Reshaping a nanobody's loops against a DUF309 protein

The starting design is a 117-residue nanobody whose three binding loops rest on a mostly helical surface of a DUF309 domain-containing protein from unclassified Acidobacteriota. All structures and binding effects described here come from computed models of the complex, not from measurements.

Target sequence: MNPEAKQENLRRGLELFNQRRFFDCHEALEAIWLEESESEKPFYQGLIQVAAGFHQLLEKRNPKGALSLVGAGAEKLRRYPPDSHGLDVAGLLRALEPWLAHLAAHGPTDDPPLPLLRPSR

Starting nanobody: EVQLVESGGGLVQPGRSLTLSCAASGFIVFDYEMGWYRQAPGKQRELVAAIFLYRTKYADSVKGRFTISRDNAKNSIYLQMNSLRPEDTALYYCAADLDGNGVFDYWGQGTQVTVSS

Here is the predicted structure of the unmutated complex.
Amino acid sequence: MNPEAKQENLRRGLELFNQRRFFDCHEALEAIWLEESESEKPFYQGLIQVAAGFHQLLEKRNPKGALSLVGAGAEKLRRYPPDSHGLDVAGLLRALEPWLAHLAAHGPTDDPPLPLLRPSR
Amino acid sequence: EVQLVESGGGLVQPGRSLTLSCAASGFIVFDYEMGWYRQAPGKQRELVAAIFLYRTKYADSVKGRFTISRDNAKNSIYLQMNSLRPEDTALYYCAADLDGNGVFDYWGQGTQVTVSS
Repeated sequence: MNPEAKQENLRRGLELFNQRRFFDCHEALEAIWLEESESEKPFYQGLIQVAAGFHQLLEKRNPKGALSLVGAGAEKLRRYPPDSHGLDVAGLLRALEPWLAHLAAHGPTDDPPLPLLRPSR
Repeated sequence: EVQLVESGGGLVQPGRSLTLSCAASGFIVFDYEMGWYRQAPGKQRELVAAIFLYRTKYADSVKGRFTISRDNAKNSIYLQMNSLRPEDTALYYCAADLDGNGVFDYWGQGTQVTVSS
């Protein structure tokens, strides 16, 4: 995949994530993941897993599947710098922490704010 | 401990069907890319089919005949093999890519499929 197409798919994925179109987000990111190097594939898989986890939660009403996917995705994203690929990965991970705790607790508490995926500064 | 256990292999006649199963433990199959590989005598191991989340892919030689599927409740993947041919004779392996890097790093011991008249 040429660099311009990769950057466009990443920008598209970010927009879809923030629009809460998580299924479409994971499809845009899969286009990158399929052709990515071994060293970078886990980064995009991590983003895909987070998006798929919120899709499982919100569209499929599957909180157990959401916990598993968001957890696996966050674990992969922690392997990378906080500003990897021009994204605020640290901000995403901070937003995911209350969600992981919320999903694991089994309790009826208010949902945390849905995460945003932002460009880094 | 990560384990992959294949079953369902056997001797079948050409044109018949067979279903392979792979039971996984130590991880959740839905979260990772899973695959079926095969190795015929004297040949290199080749990918037959793979599944990750909602995406499947197949080797050209098996498209339209083989179907990979997943049962999350049983934490298992399957390979439905229809219209079997003698060239499908191989040792079939279940594999997992737990690091997400495109390299399958966990393998079962394999189940033999023999297609012969």

Residues are numbered sequentially along each chain, not by an antibody scheme. The nanobody's CDR1 lies against target Gln49, Gln56, Ser68 and Leu69. CDR2 sets aromatic rings against target Trp33 and Phe23 and forms a salt bridge with Glu30, while CDR3 reaches target Glu38, Pro42 and Arg79. Each step modifies the baseline, the best design so far, and is compared with it.

The first step, N101K+G102R, gives a large predicted loss. In CDR3, Asn101 originally rests on target Glu38 and Pro42, and Gly102 grazes target Lys41. With two long, positive side chains here, the nanobody cannot be placed reliably. Neither substitution can be blamed alone, and the starting design remains the baseline.

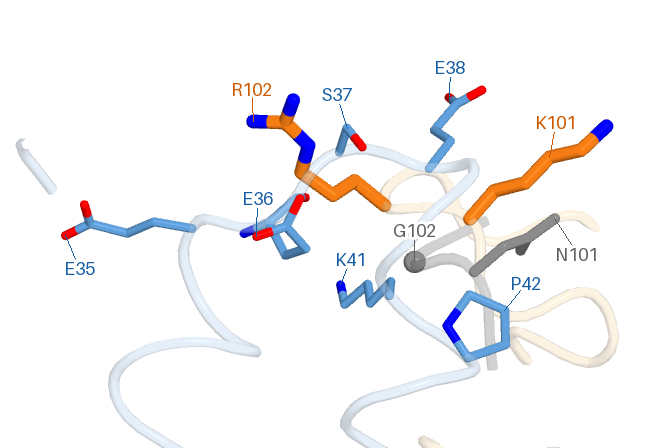
N101K+G102R near target Glu38, Lys41 and Pro42, with old side chains gray, new ones orange and target residues blue. The close-ups each come from a single predicted structure, whose polar contacts are dashed; only those that persist from model to model count as bonds in the text.

Next comes D31N+N101K, and the predicted effect is positive. In CDR1, Asn31 keeps the aspartate's backbone hydrogen bond to target Gln49, its hydrogen bond to Ser68 and its packing on Ser68 and Leu69. Binder Lys101 likewise still touches target Glu38 and Pro42. Since these contacts are unchanged, charge may be the cause: the pair removes an acid and puts a base near a target glutamate. Both substitutions enter the baseline, their separate shares unknown.

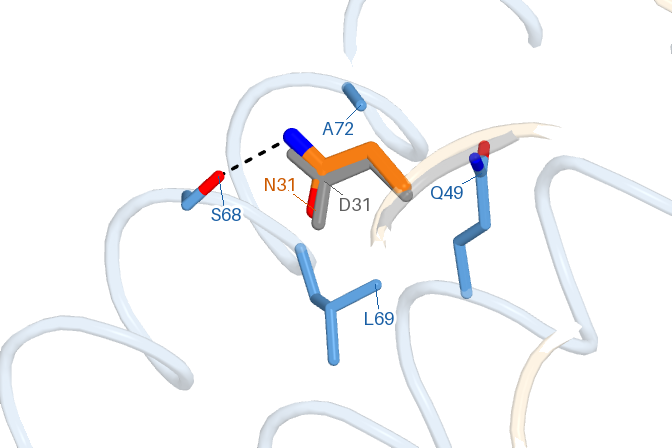
D31N beside target Gln49, Ser68, Leu69 and Ala72.

Y54L, in CDR2, brings a large predicted loss. Tyr54 lies against target Phe23, His26 and His55 and hydrogen-bonds to Gln56, whereas the leucine variant has no dependable pose. Leucine offers neither a flat ring nor a hydroxyl, so hydrophobicity alone seems insufficient for this aromatic, partly polar patch.

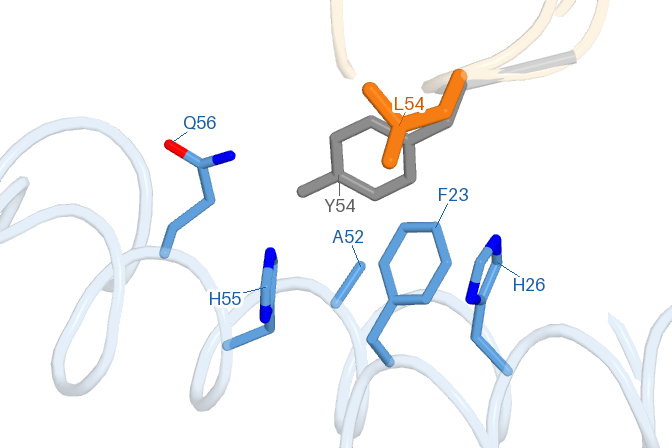
Y54L overlaid on the baseline pose, with target Phe23, His26, His55 and Gln56.

For D99Y in CDR3, the predicted effect is strongly negative. Asp99 hydrogen-bonds to target Arg79 through the backbone, which tyrosine could in principle also do, yet the variant's placement is uncertain. The short acid may support the loop's shape or suit the nearby positive charge.

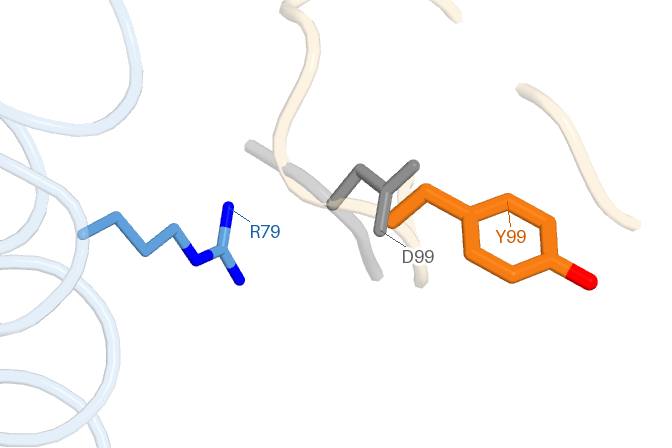
D99Y overlaid on the baseline pose, beside target Arg79.

One position along, G100Q produces a large predicted loss. Binder Gly100 only brushes target Trp33, Lys41, Pro42, Gln45 and Lys76, and with glutamine no clear binding mode emerges. A glycine so closely surrounded may leave no room for a side chain, or may allow a backbone bend that other residues resist.

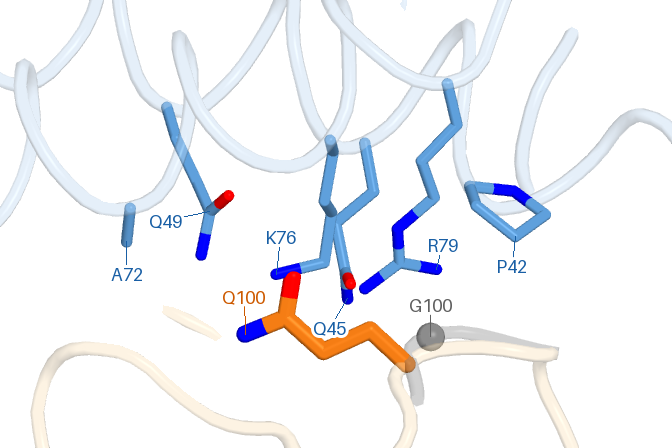
G100Q overlaid on the baseline pose, near target Pro42, Gln45 and Lys76.

The CDR2 pair L53M+R55Y has a strongly negative predicted effect. Leu53 nestles against target Ala52 and Leu69, while Arg55 forms the salt bridge with target Glu30 and touches Leu34. The variant cannot be positioned with confidence. Tyrosine cannot replace that charge pairing, though the more flexible methionine may also contribute.

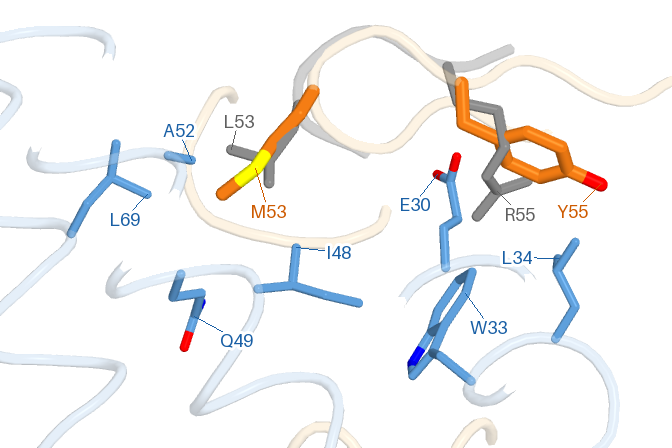
L53M+R55Y with target Glu30, Leu34, Ala52 and Leu69.

F52R leads to a large predicted loss. Binder Phe52 presses against target Trp33, Gln45 and Ile48, and the arginine version finds no convincing fit. Burying a charge against this largely nonpolar surface is probably costly.

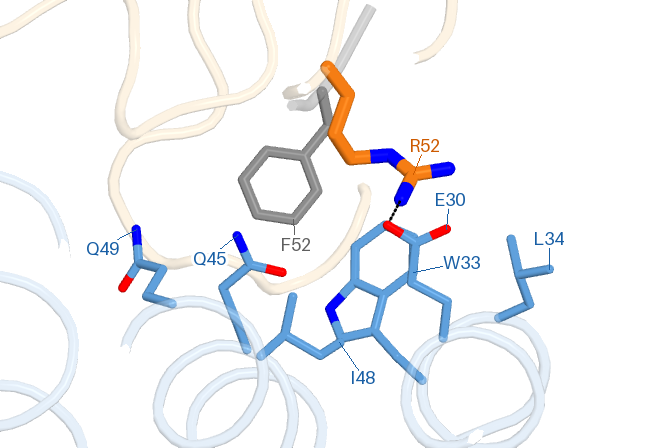
F52R among target Trp33, Gln45 and Ile48.

With Y54M+G100F, the predicted effect is sharply negative. The pair removes the binder's ring from target Phe23, His26 and His55 and adds bulk near target Pro42 and Gln45, leaving the pose unresolved. Either could be responsible, as both positions have already proved sensitive alone.

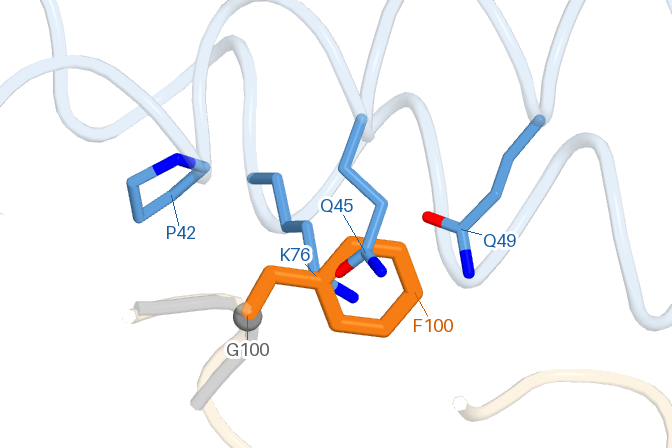
G100F overlaid on the baseline pose, near target Pro42, Gln45, Gln49 and Lys76.

G100E gives a large predicted loss. An acid might seem suited to target Lys41 and Lys76, which the glycine skims, but no reliable complex results. Since neutral glutamine fares poorly too, size or backbone freedom is a likelier explanation than charge.

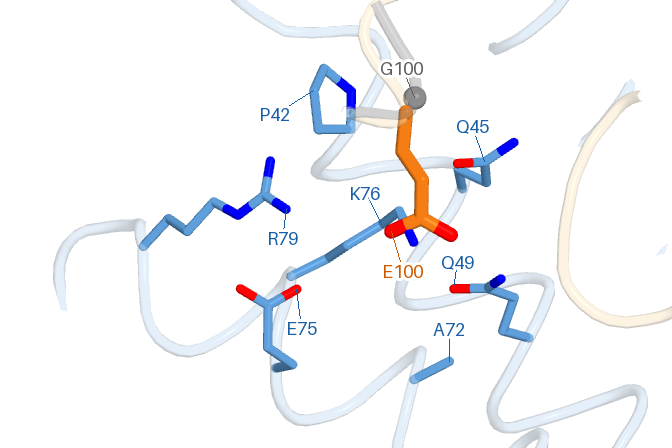
G100E overlaid on the baseline pose, near target Gln45, Glu75, Lys76 and Arg79.

D105K, late in CDR3, yields a predicted gain. Neither the aspartate nor the lysine touches the target consistently, so contacts do not explain it. The charge reversal might act at a distance or alter the loop's shape. Lys105 joins Asn31 and Lys101 in the baseline.

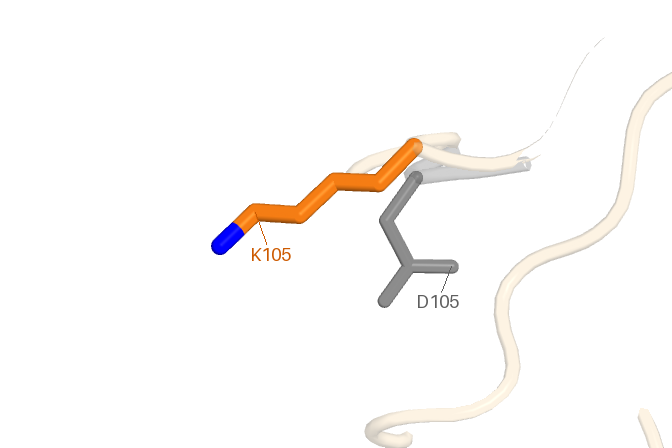
D105K, with no target residue close enough to draw.

The predicted effect of N31Q+Y54I is strongly negative. In this baseline, binder Asn31 hydrogen-bonds to target Gln49 and Ser68 and sits against Ser68 and Ala72. Glutamine's extra length may disturb that fit, while isoleucine gives up the ring and hydroxyl of binder Tyr54. With the pose uncertain and two changes at once, the causes stay entangled.

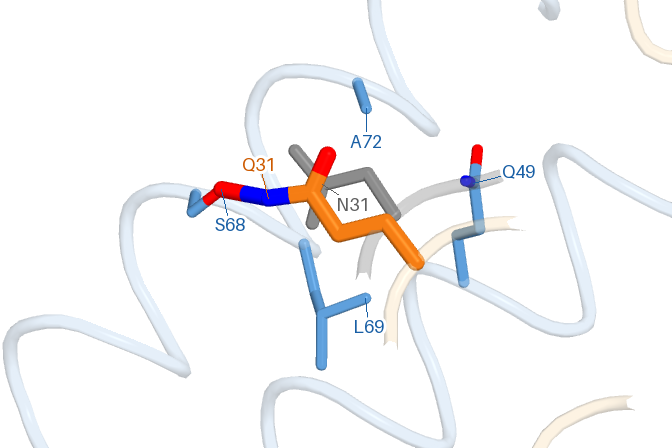
N31Q beside target Gln49, Ser68, Leu69 and Ala72.

L53I+Y54F results in a large predicted loss. Both substitutions are conservative, yet the nanobody has no trustworthy placement. Phenylalanine lacks the hydroxyl for bonding to target Gln56, and isoleucine branches closer to the backbone, which may fit target Ala52 and Leu69 less well. The step therefore does not establish that the hydroxyl is essential.

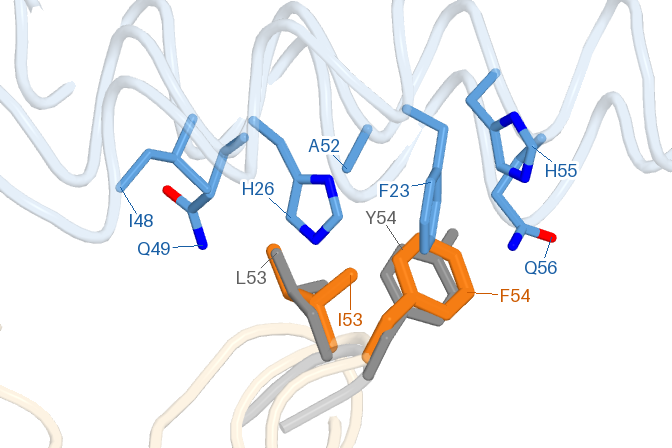
L53I+Y54F with target Phe23, His26, Ala52, His55 and Gln56.

N31D restores the original residue, at a large predicted loss. The asparagine's hydrogen bonds to target Gln49 and Ser68 give way to an ill-defined pose. This step isolates position 31 and favors the neutral amide over the similarly shaped acid. Context appears to matter, because aspartate makes those same bonds in the starting design.

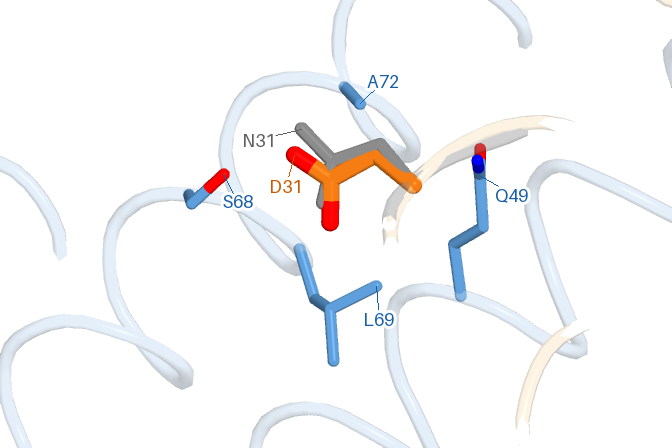
N31D overlaid on the baseline pose, with target Gln49, Ser68, Leu69 and Ala72.

For L53H, the predicted effect is heavily negative. Leucine's packing on target Ala52 and Leu69 has no dependable counterpart in the variant. A rigid, polar ring is probably a poor match for these aliphatic neighbors.

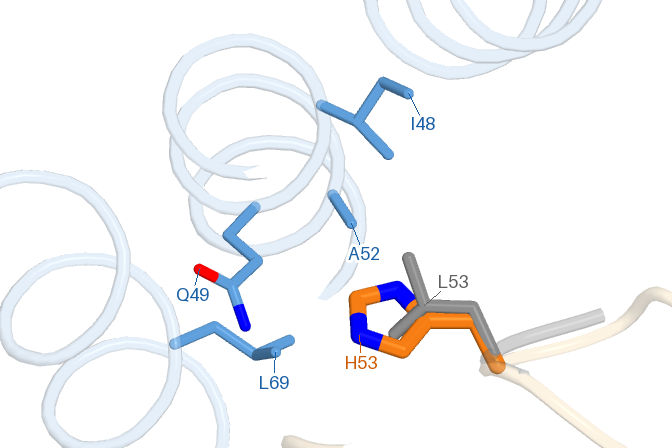
L53H overlaid on the baseline pose, near target Ile48, Ala52 and Leu69.

F30L, in CDR1, causes a large predicted loss. Phe30 spans target Gln56 and Leu69, whereas Leu30 reaches only Leu69. The smaller side chain apparently cannot cover the same surface, so phenylalanine stays.

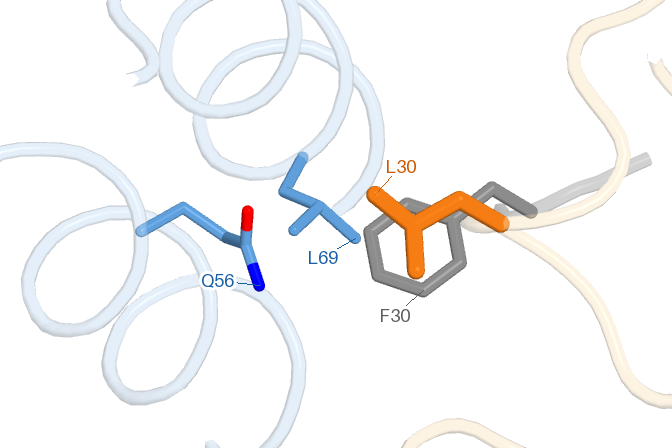
F30L with target Gln56 and Leu69.

G102R gives a large predicted gain and is kept. Where glycine only grazes target Lys41, Arg102 lies against target Trp33, Leu34 and Lys41, plausibly helped by its long aliphatic stem and flat charged tip. New backbone hydrogen bonds link binder Leu98 to target Lys76, and binder Gly100 to target Trp33 and Gln45. Meanwhile, binder Arg55 leaves target Leu34, and binder Asp99 loses its bond to target Arg79, suggesting that CDR3 settles differently. The variant from the first step also carries Arg102 but lacks Asn31 and Lys105, which shows why a substitution is worth revisiting on a new baseline.

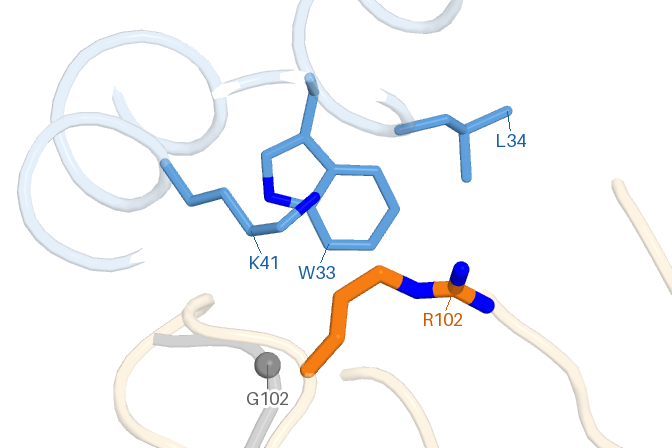
G102R beside target Trp33, Leu34 and Lys41.

The best design overall is D31N+N101K+G102R+D105K, a large predicted gain over the start, with a confidently modelled interface.

Final nanobody: EVQLVESGGGLVQPGRSLTLSCAASGFIVFNYEMGWYRQAPGKQRELVAAIFLYRTKYADSVKGRFTISRDNAKNSIYLQMNSLRPEDTALYYCAADLDGKRVFKYWGQGTQVTVSS

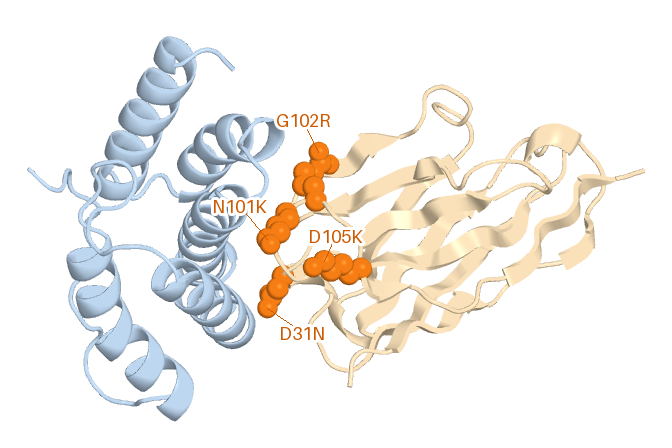
The whole final complex, with the target pale blue, the binder pale orange and side chains that differ from the start as orange spheres.

Against this target, the predictions favor an aromatic and aliphatic core on the binder: Phe30 across target Gln56 and Leu69, Phe52 on target Trp33 and Ile48, Leu53 on target Ala52, and Tyr54 among target Phe23, His26 and His55. Around it, they favor neutral Asn31 by target Ser68 and retain Arg55 opposite target Glu30, although that arginine is never changed alone. In CDR3, they favor glycine at 100 and, in this background, arginine at 102 against target Trp33 and Leu34, with lysines at 101 and 105.

The changes to avoid in the binder are replacing its contact rings with aliphatic or charged groups, a polar ring at 53, an acid at 31, tyrosine at 99 and added bulk at 100. Every predicted gain makes the nanobody more positive, but added charge is favored only where the position and the surrounding sequence suit it.